The target is a Rieske 2Fe-2S domain-containing protein from Bacillaceae.

Target sequence: MKQLVCKVDELASGEMKSFEIRNRKIVLVRNGDEFHAVSGICPHQAALMGEGHLKGTTLTTSEVGHYCYGKDRQIITCPWHHYEFDVTTGVSLFDSEYKLKTYNVEVTNDEVLIDI

Starting nanobody, numbered sequentially along the chain: QVQLQESGGGLVQAGGSLRLSCAGSGRGVTFNTMAWFRQAPGKEREFVSSIRLDLGSTVYRDSVKGRFTIARDNAANAVYLQMNSLKPEDTAVYYCAAFDKRTRYEYWGQGTQVTVSS

Backbone model:
């Protein structure tokens, strides 16, 4: 069921904002013209993900000992124990068995909607 | 199909105690973490306490430390919240939550009302 979260201009690129929708904590993340919605509750011990921060991560290259920084503003951190999740997939960078729930996002008529 | 059932809410006098229970039912379900949240009328749902079912480590909201104790019973697939020295500001609907790291699903109960009269 689609639920209105906010207007597009309520969230700048590279930022995140917490919402409560249908009794669920949701964090909406904007990266450019893309919006991603994830659970606002860390699966580790139920910390509020909206109190964390966004970052990128170090990526390996084909050359040993050479790294690059990527996925800027795509990684959300848990504020208590610093678990890191890719907001596009919900997959933890730290422990592949932990996953953060993601929600499908639709943008139409300057409104951001989620399937919840 | 995972279901969470809370029980133990009710009306209690300030300074009194209640014990909330949350039992998970499911076919071979194993949760990694269970937690209690609460929501007073007109307010956002707030964290109360959590416990890891594998290690037993606990977290408490500051305002309930020393008054509330969360405990697990892995054999019963259940978690309990012992609430002592209750205050009128503890009045809320209390929700049980459970997290299954394998499926990434969050499970929520229907809630149980706790009312603390002055």
């Amino acid at each position: 069921m689609k639920q209105l979260v906010c207007k597009v201009d309520e969230l700048a690129s590279g930022e995140m904002k917490s919402f409560e929708i249908r009794n669920r904590k949701i964090v909406l993340v904007r990266n450019g013209d893309e919006f991603h919605a994830v659970s606002g509750i860390c699966p580790h011990q139920a910390a509020l993900m909206g109190e964390g921060h966004l970052k990128g991560t170090t990526l390996t290259t084909s050359e040993v000992g050479h790294y690059c920084y990527g996925k800027d503003r795509q990684i959300i951190t848990c504020p208590w124990h610093h678990y890191e999740f890719d907001v596009t997939t919900g997959v933890s960078l730290f422990d592949s068995e932990y996953k953060l729930k993601t929600y499908n996002v639709e943008v139409t008529n300057d409104e951001v909607l989620i399937d919840i | 199909q995972v279901q969470l059932q809370e029980s133990g809410g009710g009306l209690v006098q300030a300074g009194g105690s209640l014990r909330l229970s949350c039992a998970g039912s499911g076919r071979g379900v194993t949760f990694n973490t269970m937690a209690w949240f609460r929501q007073a009328p007109g307010k956002e749902r707030e964290f109360v306490s959590s416990i890891r079912l594998d290690l037993g480590s606990t977290v408490y909201r500051d305002s309930v430390k020393g008054r509330f104790t969360i405990a697990r019973d892995n054999a019963a697939n259940a978690v309990y919240l012992q609430m002592n020295s209750l205050k009128p500001e503890d009045t809320a609907v209390y929700y049980c939550a459970a997290f299954d790291k394998r499926t990434r699903y969050e499970y929520w109960g229907q809630g149980t009302q706790v009312t603390v009269s002055s």

All structures and outcomes here come from computational prediction rather than measurement.

The first trial is R52Y, and the takeaway is that predicted binding deteriorates. In the starting design, our initial template, R52 in CDR2 hydrogen-bonds to target H44 and lies against target H44 and Q45. The tyrosine variant cannot be placed reliably, perhaps because a rigid ring fits poorly beside this polar loop.

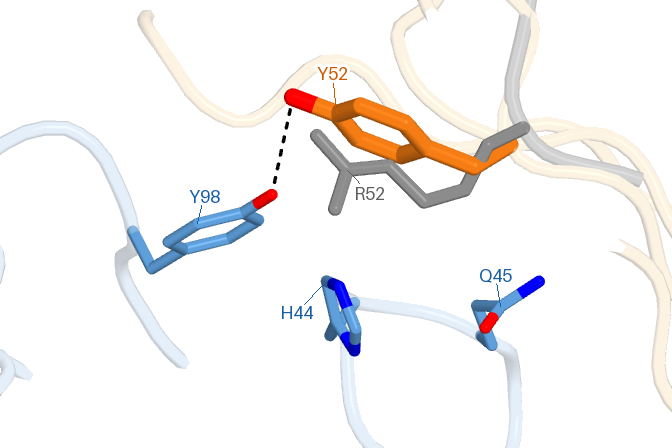
R52Y near target H44, Q45 and Y98, with the old side chain gray, the new one orange and target residues blue. Each close-up shows one of several predicted models, with close polar atoms joined by dashes; the text goes by what most predictions agree on, which may be fewer bonds.

With S50Y, predicted binding weakens. The template's S50, also in CDR2, hydrogen-bonds to the backbone of target Q45. The variant has no dependable pose, and a tyrosine may be too bulky to replace a serine so close to the target's main chain.

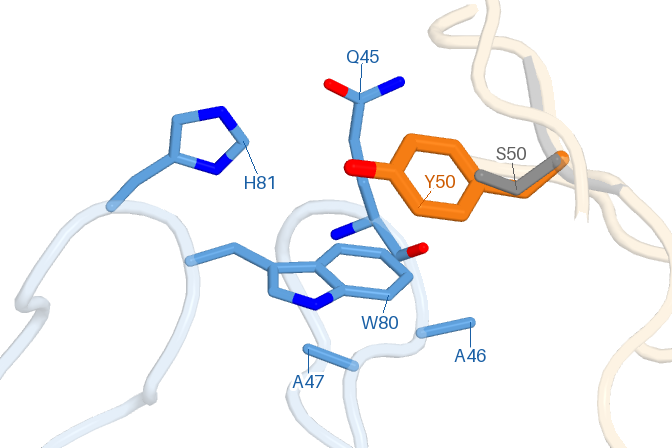
S50Y, laid onto the template's pose, near target Q45, A46, W80 and H81.

For S50G+Y105E, the predicted direction of binding is downward. Glycine removes the hydroxyl that reaches the target's Q45 backbone, while glutamate replaces a CDR3 tyrosine that only grazes target K101. The resulting complex is too uncertain to read, and either mutation could be responsible.

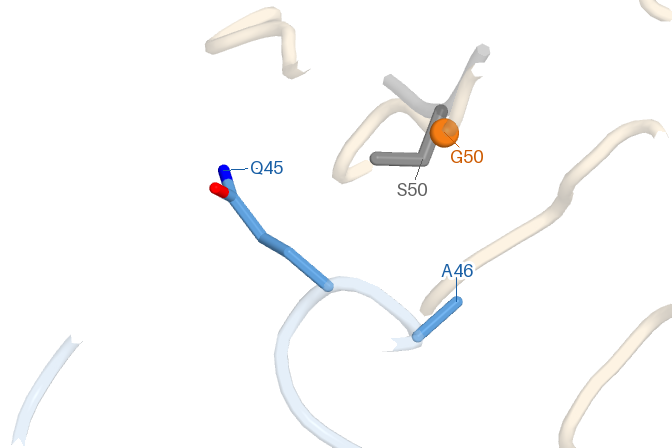
S50G near target Q45 and A46.

The N32L+R52N+A97W+R104L variant is predicted to associate with the target far more readily than the template. In CDR3, A97 has no lasting contact, whereas W97 covers target I41, P43 and A46, a nonpolar patch well suited to a broad ring. Binder F99 gives up its share of target I41 and A46. N52 trades arginine's contacts for hydrogen bonds to target Y98 and the H44 backbone, and nearby S50 engages target Q45 more fully.

In CDR1, L32 exchanges a hydrogen bond to the target's P43 backbone for contact with target Y98. L104 still touches target K99, without arginine's like charge. The filled patch is an attractive explanation, but no mutation is tested alone. This variant becomes the template.

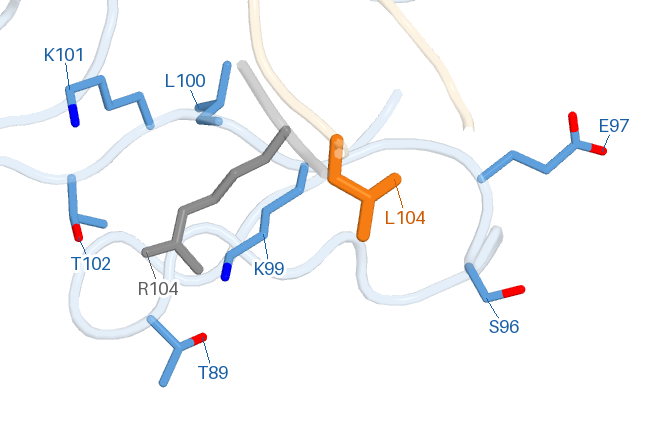
R104L near target S96, E97, K99 and K101.

V59N+E106Y is likely to be highly detrimental to binding, relative to the template. V59 in CDR2 rests against target Q45 and W80; asparagine keeps the W80 contact and bonds to Q45 through its backbone. In CDR3, E106 hydrogen-bonds to target S39, while tyrosine instead engages target R24, K25 and I41. The pose shifts, and framework F37 loses target I41. New contacts apparently need not compensate for disturbing an existing fit.

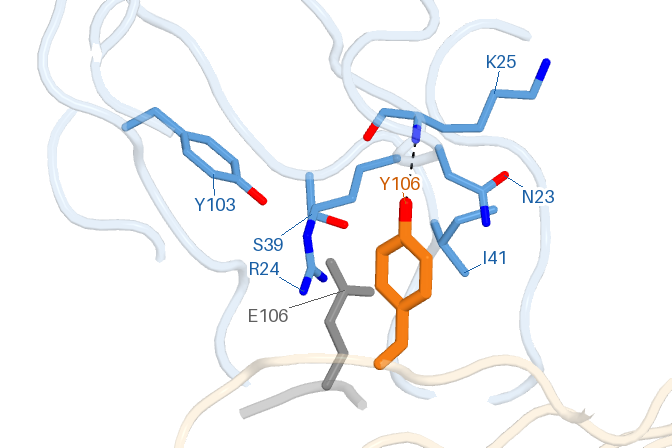
E106Y near target R24, K25, S39 and I41.

The takeaway for L32I+T33N+S50N+D54S is that predicted binding deteriorates sharply. I32 keeps the contact with target Y98, and S54 removes an acid near target E97. In CDR1, N33 preserves threonine's hydrogen bonds to the target's P43 and H44 backbone but no longer lies against target Q45. N50 loses serine's bond to that glutamine's backbone, and binder N52 loses its bond to the H44 backbone. This loop may need the short reach of serine and threonine.

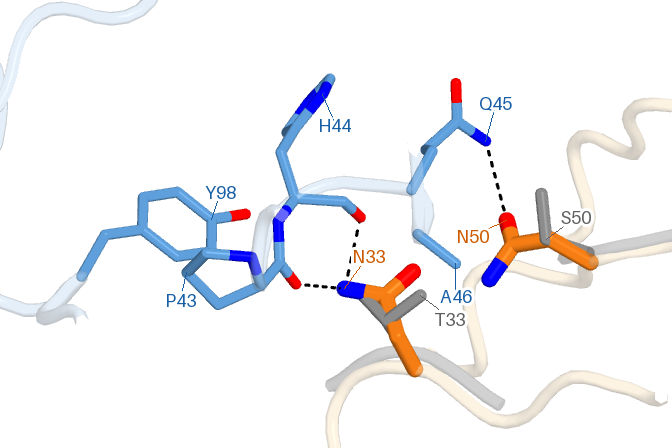
T33N and S50N near target P43, H44, Q45 and A46.

With T33W+T58H+W97V+F99I, predicted binding weakens greatly. V97 leaves the target's I41, P43 and A46 patch, and W33 spreads over it instead, sacrificing threonine's bond to the target's H44 backbone. I99 keeps target P43 but loses Y98, while position 58 remains peripheral. Framework R45 also loses its bonds to target E20 and K25. In this combination, covering the patch from CDR1 seems a poor substitute.

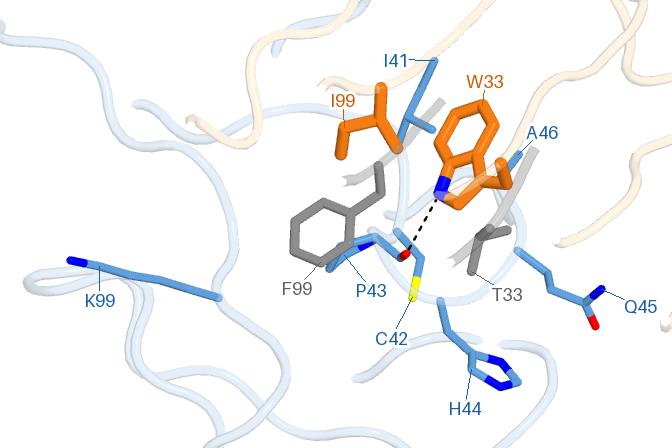
T33W and F99I near target I41, P43, H44 and A46.

For F99N, predicted binding moves downward. The template's F99 sits against target P43 and Y98, whereas asparagine only brushes P43. Because this mutation stands alone, it gives good evidence that the ring matters, probably by offering proline and tyrosine a flat, nonpolar face.

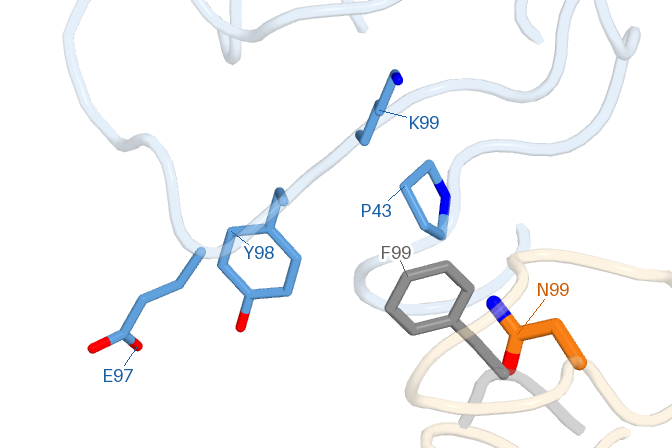
F99N near target P43, E97, Y98 and K99.

The F99Y+L104R variant is predicted to associate more readily than the template. Y99 retains the ring contacts with target P43 and Y98, touches target E97, and adds hydrogen bonds to the backbone of target E97 and K99. Where L104 touches target K99, the restored arginine also reaches target E97 and hydrogen-bonds to the target's S96 backbone. Both side chains pair packing surface with a polar tip, which plausibly suits this loop's exposed main chain, though their contributions cannot be separated. Both are carried forward.

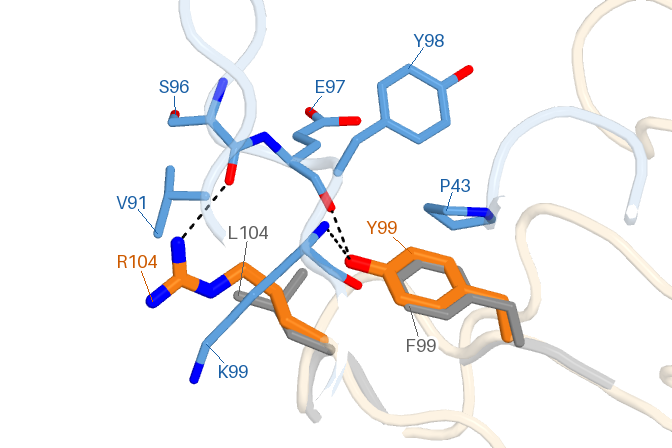
F99Y and L104R near target P43, S96, E97, Y98 and K99.

L32N is likely to be beneficial for binding, relative to the template. Leucine touches target Y98, while the restored asparagine has no persistent target contact. The gain appears elsewhere: binder K101 in CDR3 now forms a salt bridge with target D95 and settles against target E97 and Y98. Removing leucine may leave the lysine room to reach this acidic stretch. This variant is the new template.

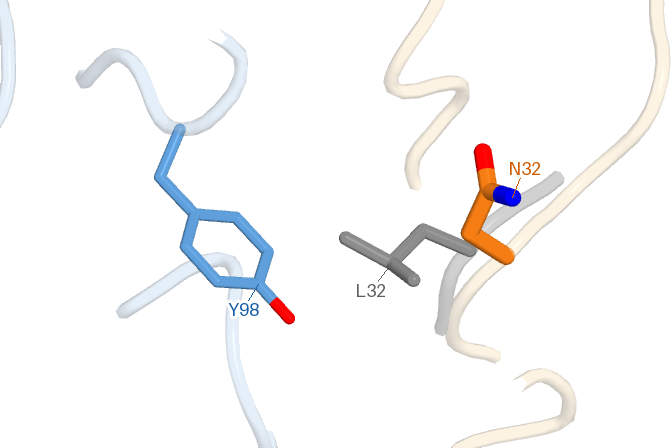
L32N near target Y98.

The takeaway for S57D is that predicted binding holds steady. S57 in CDR2 hydrogen-bonds to target Q45 through both its backbone and its side chain, and aspartate keeps only the backbone bond. The serine hydroxyl therefore seems dispensable, but with no advantage to the mutation, the template keeps S57.

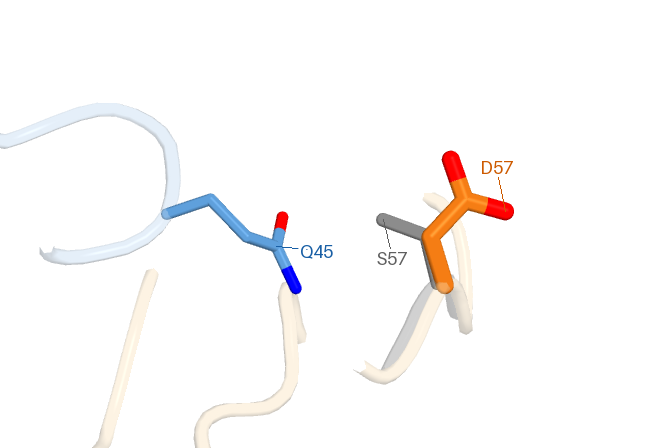
S57D near target Q45.

With L55I+Y99E, predicted binding weakens greatly. L55 in CDR2 only skims target H44, whereas Y99 is central to the interface. No reliable pose emerges, so the new contacts are unknown. Losing the ring and placing an acid near target E97 is the more plausible cause, although L55I may contribute.

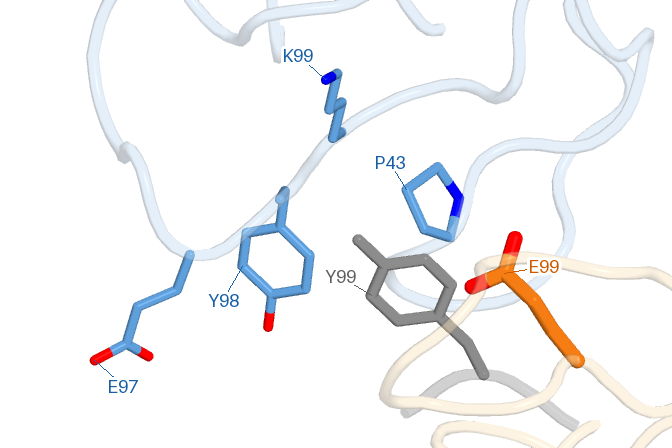
Y99E near target P43, E97, Y98 and K99.

For S57Y+K101E, predicted binding moves steeply downward. Y57 loses serine's hydrogen bonds to target Q45 and hardly reaches it. Binder K101 forms salt bridges with target D95 and E97, but E101 brings a negative charge close to E97. Charge repulsion is a reasonable suspect, though the CDR2 loop suffers too, with binder N52 losing its bond to the target's H44 backbone.

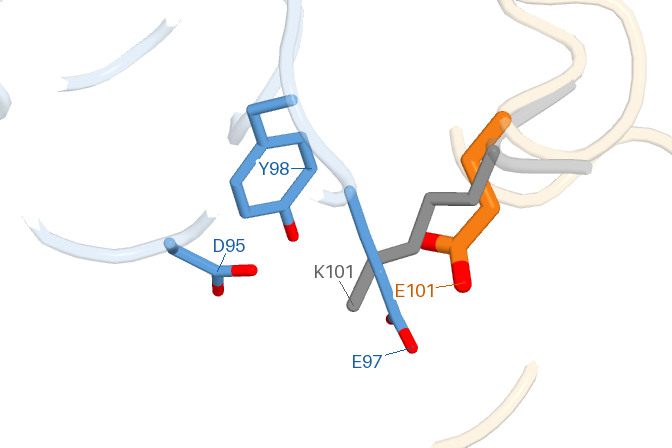
K101E near target D95, E97 and Y98.

The Y99R+K101H variant is predicted to associate far less readily than the template. It gives up both the ring against target P43 and Y98 and the lysine paired with target D95 and E97. The pose is too uncertain to interpret. Arginine may be a poor stand-in for the ring, and histidine, shorter and mostly uncharged, for the lysine.

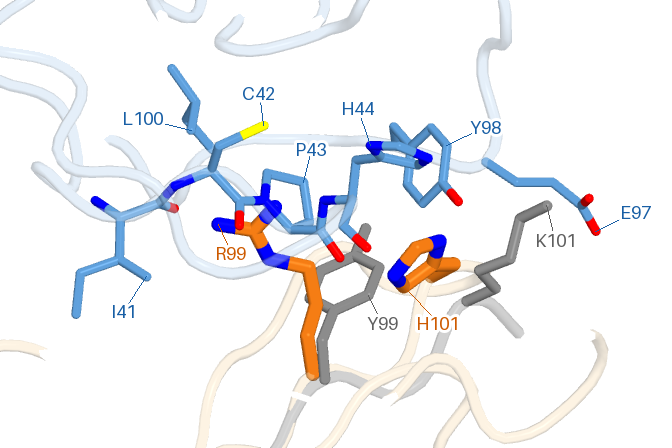
Y99R and K101H, laid onto the template's pose, near target P43, H44, E97 and Y98.

N52Y is likely to be detrimental to binding, relative to the template. Tyrosine lies against target H44 and Q45 but forfeits asparagine's hydrogen bond to the H44 backbone. Binder T33 also loses its bond to the target's P43 backbone, and binder S50 loosens its hold on target Q45. Tyrosine has now fared worse than both arginine and asparagine here, suggesting that hydrogen bonding to H44 matters more than aromatic bulk.

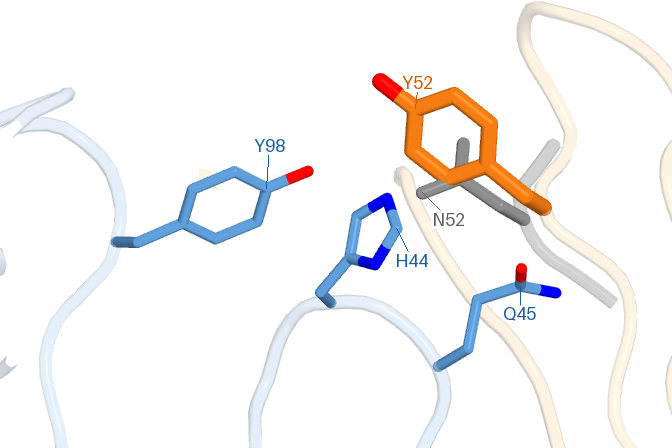
N52Y near target H44, Q45 and Y98.

The takeaway for S57T+Y99D is that predicted binding deteriorates sharply. T57 makes only glancing contact with target Q45, losing the backbone bond that even aspartate kept. D99 still touches target P43 but loses Y98 and the bonds to the target's E97 and K99 backbone. The result fits a need for a ring at position 99, without clearing S57T.

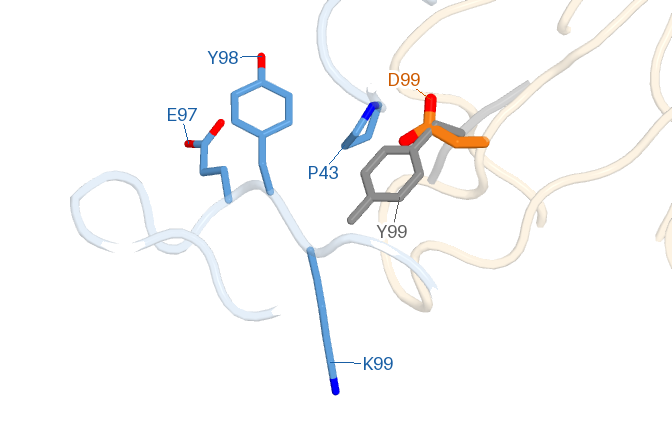
Y99D near target P43, E97, Y98 and K99.

With T33L+V59Y+W97L+K101H, predicted binding weakens greatly. L33 touches target P43 through A46 but cannot make threonine's hydrogen bonds, and Y59 extends valine's contacts to target H81. L97 scarcely reaches target I41, falling short of tryptophan's coverage. H101 keeps target Y98 and bonds to the target's P43 backbone, but the salt bridges disappear. The added contacts seem unable to repay these combined losses.

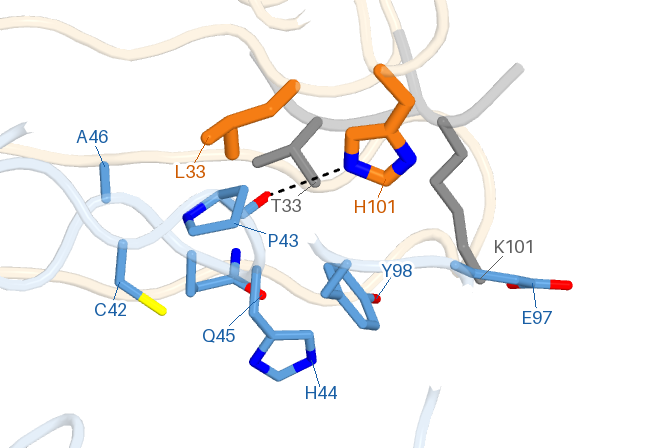
T33L and K101H near target P43, H44, Q45, E97 and Y98.

For T58I+Y99N, predicted binding moves steeply downward. Position 58 in CDR2 stays at the fringe of target Q45 with either side chain. N99 retains target P43 but loses tyrosine's contact with target Y98 and its bonds to the neighboring backbone. Since F99N alone also lowers predicted binding, the missing ring is the likelier cause.

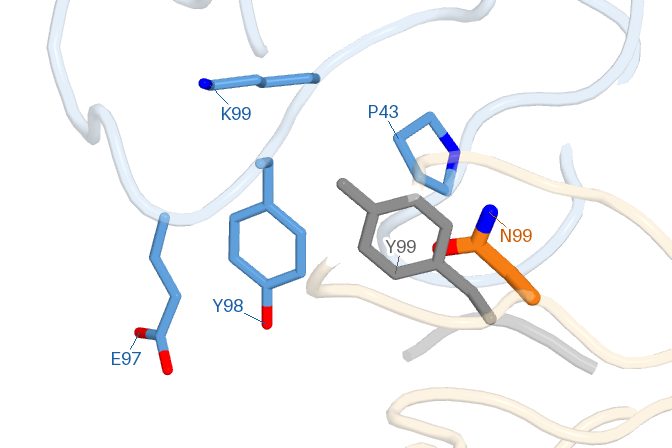
Y99N near target P43, E97, Y98 and K99.

The N52D+W97A+K101S+R104G variant is predicted to associate far less readily than the template. D52 touches target Q45 but loses the bond to the H44 backbone, and A97 vacates the nonpolar patch, with binder Y99 moving from target P43 to I41. S101 keeps target Y98 and gains a main-chain bond to target K99, but has no salt bridges. G104 loses the bond to the target's S96 backbone. With so much removed together, no single loss can be blamed.

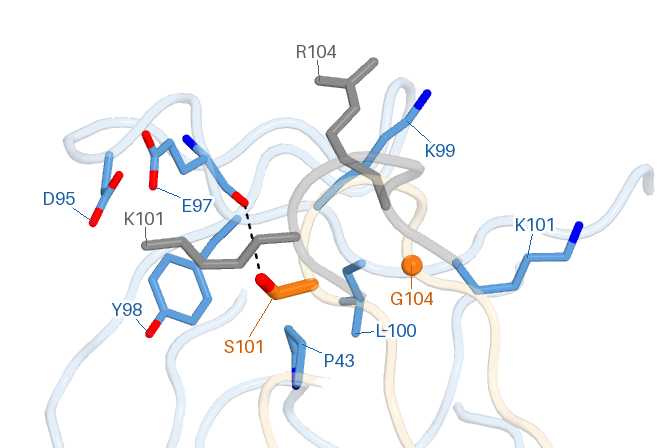
K101S and R104G near target D95, E97, Y98 and K99.

The best design overall is the template established by L32N. Positions 32 and 104 have returned to their original residues, so it differs from the start by R52N+A97W+F99Y. Its interface is modelled with confidence, and its predicted binding is far better than the starting design's.

Final sequence: QVQLQESGGGLVQAGGSLRLSCAGSGRGVTFNTMAWFRQAPGKEREFVSSINLDLGSTVYRDSVKGRFTIARDNAANAVYLQMNSLKPEDTAVYYCWAYDKRTRYEYWGQGTQVTVSS

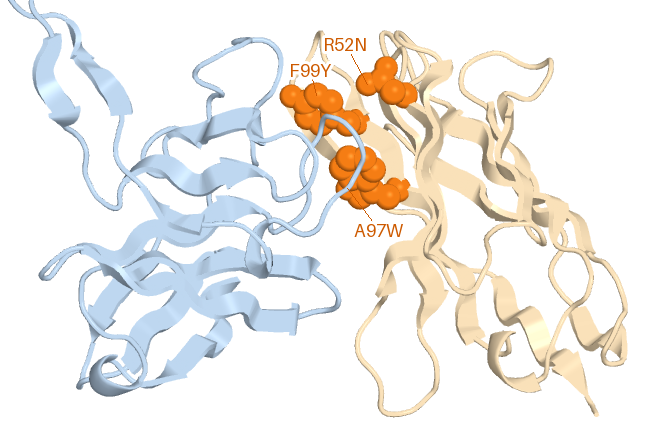
The final complex, with the target pale blue, the binder pale orange and the side chains that differ from the start as orange spheres.

The predictions favor a binder with aromatic rings at two CDR3 positions: W97 over the target's I41, P43 and A46, and Y99 against target P43 and Y98, where it can also hydrogen-bond to the backbone. Beside these, they favor long, basic side chains, with binder K101 pairing with target D95 and E97 and binder R104 reaching the target's S96 backbone. Around the target's P43 to Q45 loop, they favor compact hydrogen-bonding residues, namely binder T33, S50 and N52, with binder S57 bonding to Q45 through its backbone.

The favored design also keeps binder V59 and F47 against target W80, binder F37 and W108 against target I41, and binder E106 bonded to target S39. Binder E44 and R45 engage target K25. The framework residues among these are never mutated, so their importance is untested.

The predictions argue against tyrosine at binder positions 50 and 52, leucine at 32 and loss of the ring at 99. Less directly, because the evidence comes from combined mutations, they also disfavor shrinking W97, enlarging T33 and placing acids near target E97.